The starting design is a 91-residue minibinder against an XRE family transcriptional regulator from Cyanophyceae, whose sequence here may cover only one domain.

Target: MLCSTTSILTSVDGFVKLSVEILFKVSYNRDQEDNAVDETQTFGKLIRQARKDRGYSQRELAGLLGVDFTYLSKLENDRADYAPKEEVIRGLARNLGIDEEELIFLAGRIPHHYENFLKQNNREITALFRRLQENPNFAKQVFDAASGKDQ

Starting design: QFPPSMPRSMRNIMRAIENFLSRILNGEPEKDEPEIDTEVSVDDVDDDPEDGEAYLAEIERRAEASGSPAAIAKAARVRAKYEERMRRRAQ

A model of the two together, with the target as the first chain:
């Protein structure tokens, strides 16, 4: 926590680095989408397929998570009235072999450790997103930088 | 609005961030998880027959325990819709 706070507070480089780390998760998923070709990949579809791949019934998985299994069934069908707590999402990720932060973002939440950075830099983040949307060449440059070239 | 060519994962992350910032600016609290979800629909039932039957049996058990004729009737309607859905998919 202190190292992340110091990085965020000490420099423009810290802001760019954390913003790039967020966008790196986007670029990483793009590079790994060979197994996720369905443009409708949702939180529910992902956890349902991963659960079936691991051989869990809905009741068994819900028991491991400490949640009502009818709520889990709603989650898997993208019909839950409320998003699960971060702790439940992390439990899902661990039991199903999914990246924890990927699953949190897919659920429509923000990993807790990003919250202060986003609050403190909300105007800059909003401006960055607008520029990414309006300028495809800039967006490509940012995504290329975030994904690295270690291949 | 996001460019049409933006990768799906990036759209998901950016949407989550926009939602978070909007919630903070509006001062909205995080919603609490209820202990038991009482709203039921056939769209909540998994297509896997074992999981689907377990769901149906549980909502029927809860409806019977409640003593509510409306809850019992609703659980029966959900099962009927599920069985029709599965029949259509088998064709």
């Amino acid at each position: 926590m202190l190292c992340s706070t110091t990085s965020i507070l000490t420099s423009v480089d810290g802001f760019v680095k954390l913003s790039v780390e967020i966008l790196f998760k986007v670029s990483y998923n793009r590079d790994q989408e060979d197994n996720a070709v369905d443009e409708t990949q949702t939180f529910g579809k992902l956890i349902r397929q991963a659960r079936k791949d691991r051989g869990y019934s809905q009741r068994e998985l819900a028991g491991l998570l400490g949640v009502d299994f009818t709520y889990l069934s709603k989650l898997e069908n993208d019909r839950a009235d409320y998003a699960p707590k971060e702790e439940v999402i992390r439990g899902l990720a661990r039991n199903l072999g999914i990246d924890e932060e990927e699953l949190i973002f897919l659920a429509g939440r923000i990993p807790h450790h990003y919250e202060n950075f986003l609050k403190q830099n909300n105007r800059e983040i909003t401006a960055l997103f607008r520029r990414l949307q309006e300028n495809p060449n800039f967006a490509k440059q940012v995504f290329d930088a975030a994904s690295g070239k270690d291949q | 609005q996001f460019p049409p060519s933006m990768p799906r994962s990036m759209r998901n992350i950016m949407r989550a961030i926009e939602n978070f910032l909007s919630r903070i600016l509006n001062g909205e609290p995080e919603k609490d998880e209820p202990e038991i979800d009482t709203e039921v629909s056939v769209d909540d039932v998994d297509d896997d027959p074992e999981d689907g039957e377990a769901y149906l049996a549980e909502i029927e058990r809860r409806a019977e325990a409640s003593g509510s004729p409306a809850a019992i009737a609703k659980a029966a309607r959900v099962r009927a819709k599920y069985e029709e859905r599965m029949r259509r998919r088998a064709q």

The binder's first helix lays I13, A16, I17, F20 and L21 across a largely hydrophobic patch around target F105, I110, L118 and F129. A long acidic loop then runs past target R109, Y82, K74 and R79, and the second helix sits against target R51, Q58, D68, F69 and T70. All structures and outcomes here are computed predictions, untested by experiment. Each mutant is built on, and compared with, the best design so far, called the working design.

L21A+E35D+D48E ranks about level with the start and is not kept. Alanine gives up the leucine's contacts with target L118 and N122, while binder D35 gains a backbone hydrogen bond to target Y82, and position 48 still only grazes target K52. Either the leucine contributes little or gains elsewhere offset its loss.

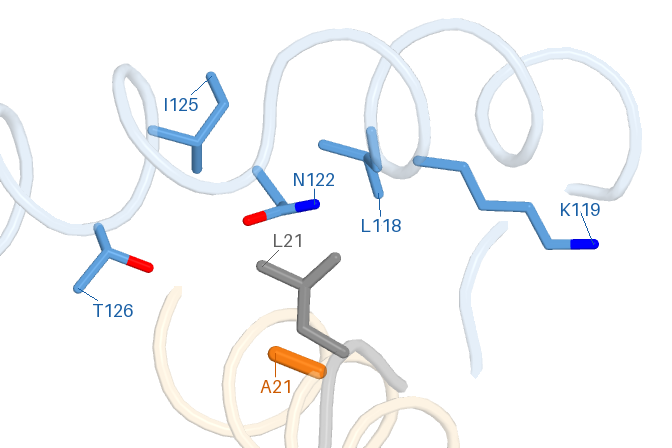
L21A beside target L118, N122 and I125, with the old side chain gray, the new one orange and target residues blue. Each close-up shows one of several predicted models, with close polar atoms joined by dashes; only those that persist from model to model count as bonds in the text.

F20W+D46S is predicted to bind better and becomes the working design. Tryptophan meets the same target residues as phenylalanine, I110, E115, L118 and K119, with a broader ring. Serine forfeits salt bridges to target R51 and K52 but removes a negative charge near target E76, and binder D48 now pairs with that lysine. Fuller packing, less repulsion or both may account for the gain.

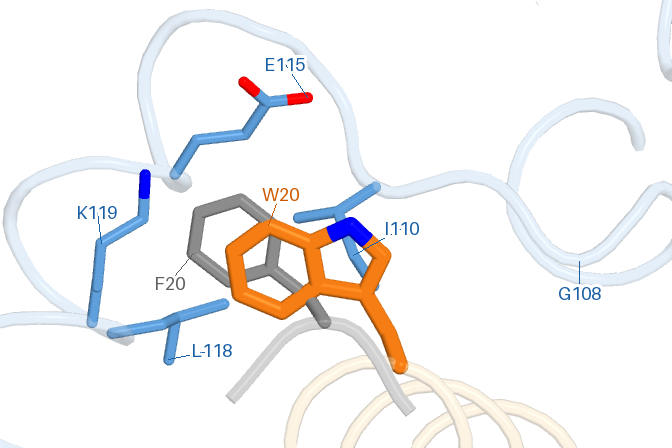
F20W among target I110, E115, L118 and K119.

W20I+E35Y+D43N is predicted to weaken binding and is dropped. The pose shifts, and isoleucine lies against target G108, R109 and I110, no longer reaching L118 or K119. Binder Y35 finds target V67 and Y71, while N43 loses the salt bridge to target R79. Losing the large ring is a plausible cost, though not separable from the loop changes.

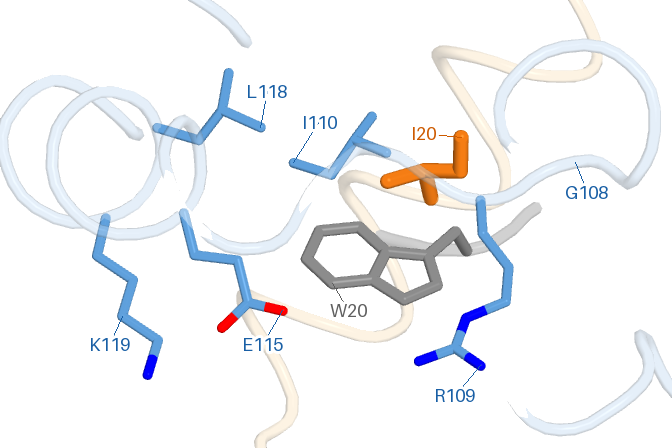
W20I with target G108, R109, I110 and L118.

D51N+A54L ranks far lower, so the working design stands. Asparagine keeps the hydrogen bond to the backbone of target Q58 but cannot form the salt bridge to target R51. Leucine adds contact with target R59 and F69, yet binder D32 and D48 lose their salt bridges too. Charge pairing may matter more here than added hydrophobic surface.

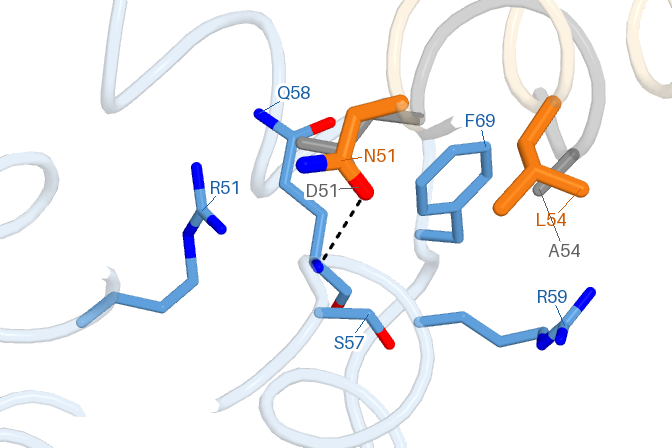
D51N+A54L near target R51, Q58, R59 and F69.

L21Q+D43Q leaves predicted binding essentially unchanged and is set aside. Binder Q21 trades packing against target L118 and N122 for a hydrogen bond to the latter. Binder Q43 stays against target R79, with a hydrogen bond in place of the salt bridge. Both sites seem to tolerate a long, neutral, polar side chain.

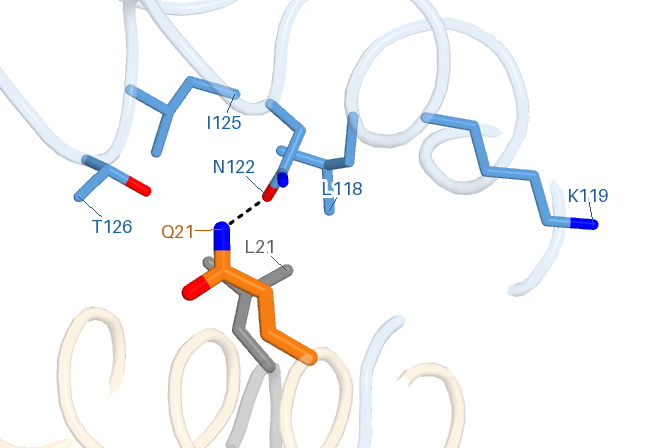
L21Q alongside target L118, N122 and I125.

K31R+T38P is predicted to stabilize the complex, and both replacements are carried forward. Arginine still rests on target Y82, now hydrogen-bonding to it, and its backbone bonds to target R109. Position 38 has no lasting target contact before or after, although proline could stiffen the loop. Binder E18 also gains a hydrogen bond to target Q133. Neither replacement can be credited alone.

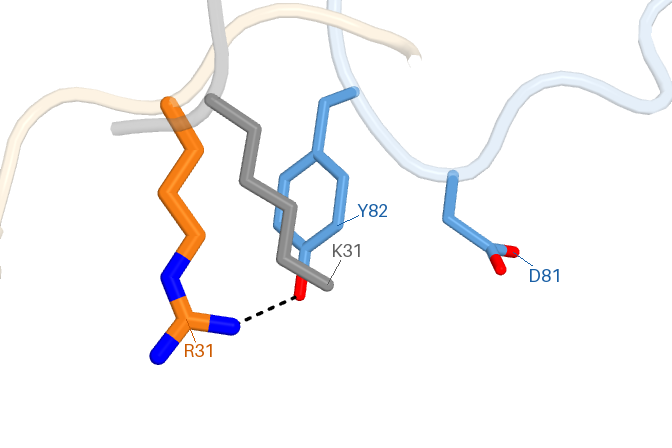
K31R next to target D81 and Y82.

D32N+E33Y+E35Q ranks worse and is discarded. Binder E33 pairs with target K74 and hydrogen-bonds to the backbone of target D81, Y82 and A83, whereas tyrosine merely leans on target K85. The amides at 32 and 35 give up salt bridges to target R109 and K85, respectively. This basic stretch of the target appears to prefer acidic partners.

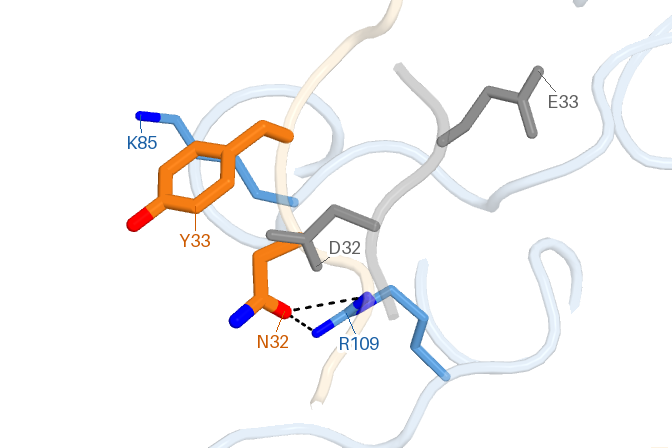
D32N+E33Y near target K85 and R109, with the old binder overlaid on the new pose.

E35R+D48L is predicted to bind far worse and goes no further. The two acids form salt bridges with target K85 and K52, respectively, and neither replacement holds any steady contact. Arginine may be repelled by the lysine, and leucine has no charge to offer. Binder R31, D32 and E33 also lose contacts, suggesting a wider loosening of the loop.

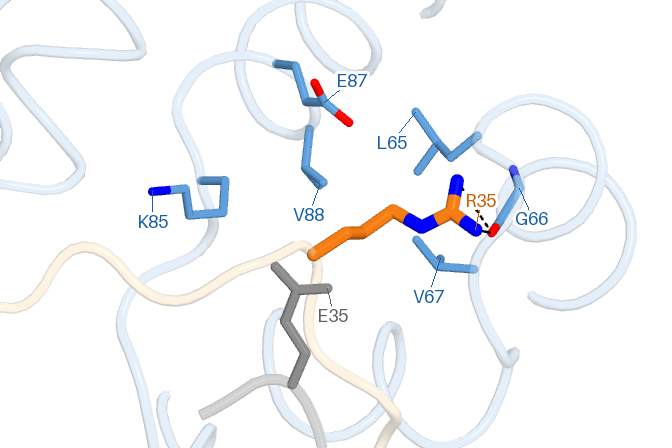
E35R near target V67, K85 and V88, with the old binder overlaid on the new pose.

E33Q+E58S makes no clear difference to the ranking and is not adopted. Glutamine loses the salt bridge to target K74 but preserves the hydrogen bonds to the backbone of target D81, Y82 and A83. Serine exchanges a salt bridge with target R59 for a hydrogen bond. Compared with the tyrosine mutant, this suggests that shape and hydrogen bonding count for more than charge at binder position 33.

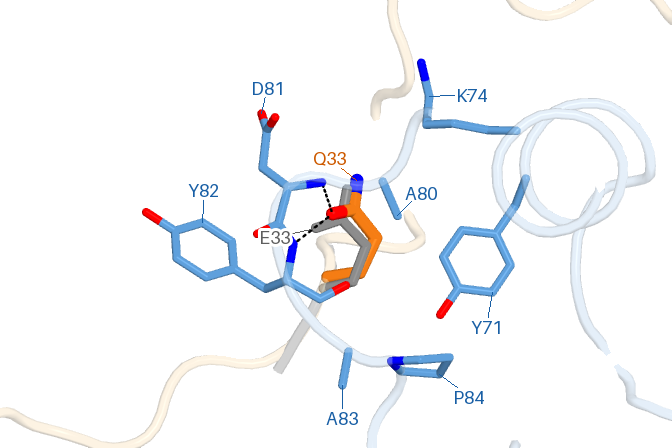
E33Q among target Y71, K74, D81, Y82 and A83.

L21M+R62I is predicted to destabilize the complex and is left behind. Methionine retains target N122 and I125 but loses L118. Isoleucine removes the salt bridge to target D68 and only brushes target F69. Since position 21 has tolerated alanine and glutamine, the missing arginine is the likelier cause.

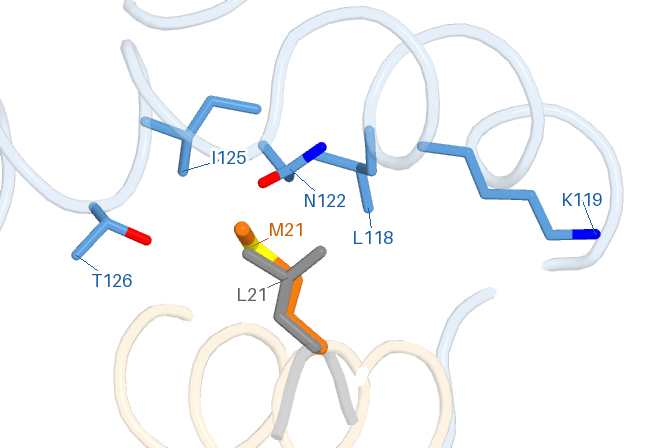
L21M beside target L118, N122 and I125.

R8K+E35P ranks lower, leaving the working design in place. Lysine gains a hydrogen bond to the backbone of target D38, but proline abandons the glutamate's contacts with target Y71 and K85. Binder A16 also slips off target F105 and G108. The result fits a preference for an acid at 35, without isolating it.

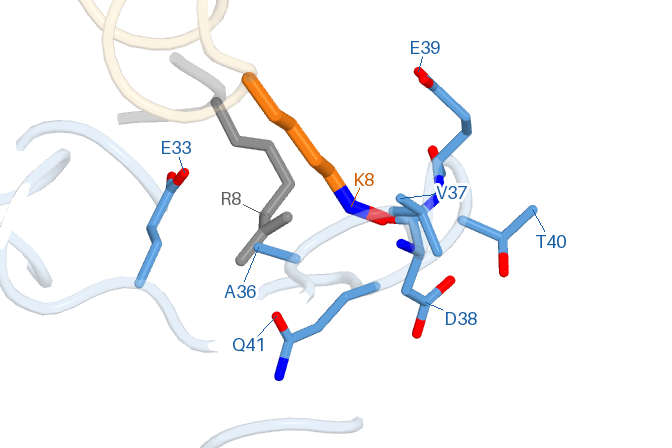
R8K near target V37, D38 and Q41.

S9P+I13A+D37P is predicted to strengthen binding and gives the new working design. Binder P9 swaps a hydrogen bond to target D31 for packing against target V26 and E102. The smaller A13 keeps target F105 and releases V26, while P37 trades a salt bridge with target K74 for contact with target D68. The contacts alone do not explain the gain; prolines may help by restricting the backbone.

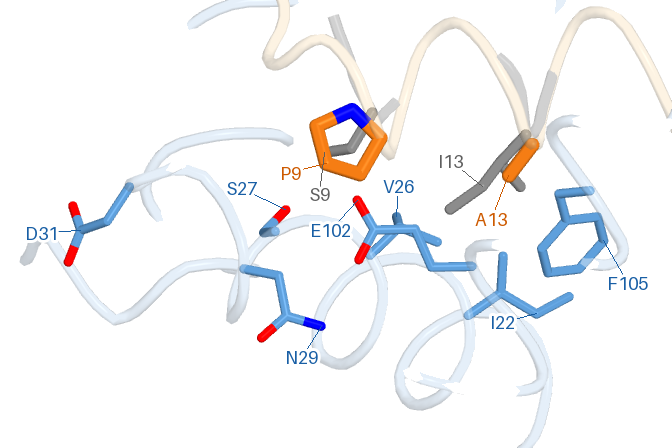
S9P+I13A with target V26, D31, E102 and F105.

I17L+R31M+P34I ranks far worse and is not retained. Leucine, the same size as isoleucine but differently branched, loses target F105. Methionine stays against target Y82 without the arginine's hydrogen bond, and binder I34 adds contact with that ring. A poorer fit in the hydrophobic patch, the lost bond or a floppier loop could each contribute.

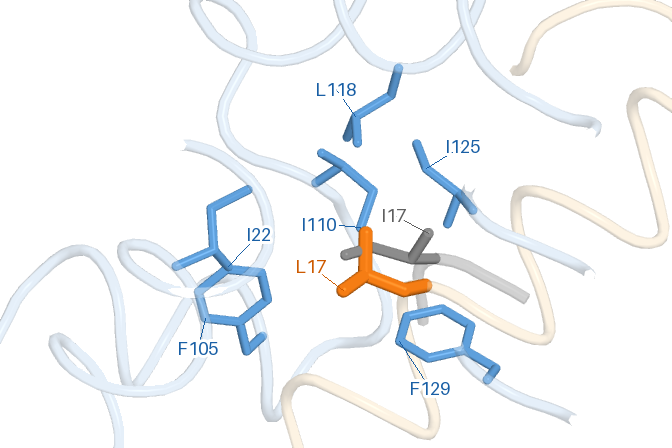
I17L among target F105, I110, L118 and F129.

L21V+I59W is predicted to bind worse and is dropped. Valine touches target N122 but falls short of L118 and I125, and binder L25 loses its contact with target N122. Tryptophan settles against target T70. Valine's poor helix propensity or the bulk of the new ring might be responsible.

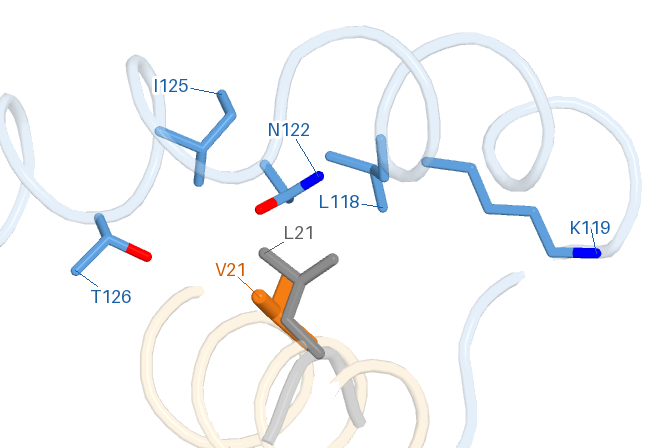
L21V alongside target L118, N122 and I125.

R8L+P9S ranks about the same, and the working design stays. Leucine loses the arginine's hydrogen bond to the backbone of target D38, while serine replaces the proline's packing with a hydrogen bond to the backbone of target V26. Neither binder R8 nor P9 looks essential, so the earlier gain may owe little to this proline.

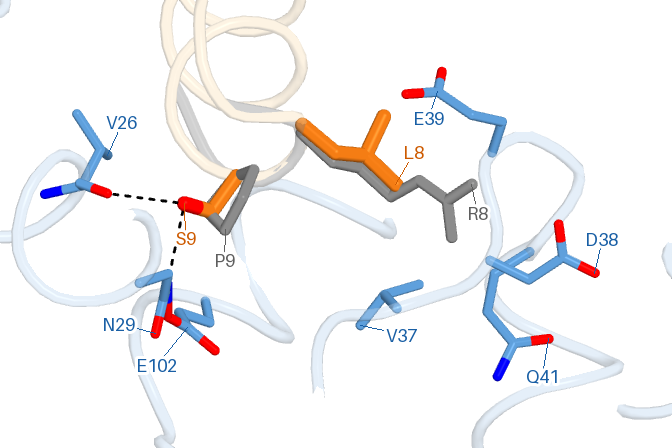
R8L+P9S near target V26, D38, Q41 and E102.

F2L+R8Y+A13M is predicted to bind about equally well and is not taken up. Binder position 2 lets go of target Q133, and position 8 of target D38 and Q41, while methionine reaches target I22 and L23 as well as F105. The lost contacts may be dispensable, or the methionine may compensate for them.

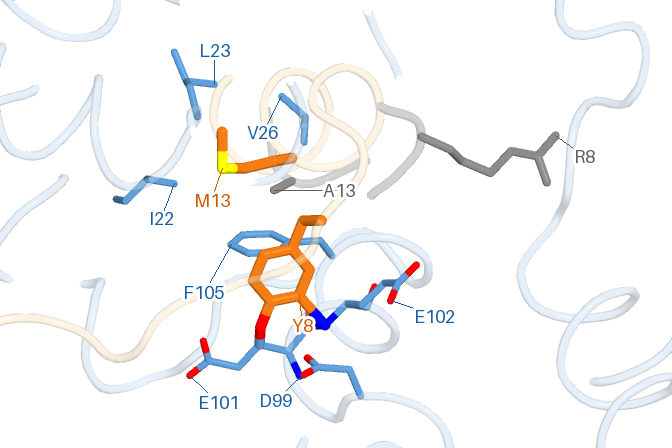
R8Y+A13M with target I22, L23 and F105, the old binder overlaid on the new pose.

The best design overall carries S9P+I13A+F20W+K31R+D37P+T38P+D46S. It ranks far higher than the start, and its interface is predicted with confidence.

Final design: QFPPSMPRPMRNAMRAIENWLSRILNGEPERDEPEIPPEVSVDDVSDDPEDGEAYLAEIERRAEASGSPAAIAKAARVRAKYEERMRRRAQ

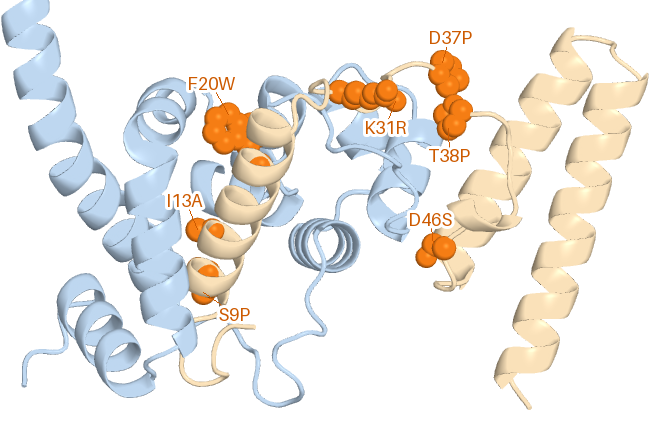
The whole final complex, with the target pale blue, the binder pale orange and side chains that differ from the start as orange spheres.

The predictions favor a binder that combines a hydrophobic helix face with an acidic loop. On the first helix, they favor isoleucine at 17 against target F105, I110, L118 and F129, and a large aromatic at 20 spanning target I110 and K119. Binder positions 8, 9 and 13 appear more forgiving, and 21 accepts alanine or glutamine. In the loop, the preferred pattern is arginine at 31 against target Y82, glutamate or glutamine at 33 to bond with the target backbone, and acids at 32, 35 and 48 facing target R109, K85 and K52. Serine at 46 and prolines at 37 and 38 accompany predicted gains. On the second helix, an acid at 51 complements target R51, and arginine at 62 complements target D68.

Because every mutant combines replacements, these assignments are inferences. The predictions argue against trading the ring at 20 for a smaller aliphatic side chain, changing the branching at 17, putting a bulky aromatic at 33, or giving up the charge pairs at 35, 48, 51 and 62, even in exchange for new hydrophobic contact.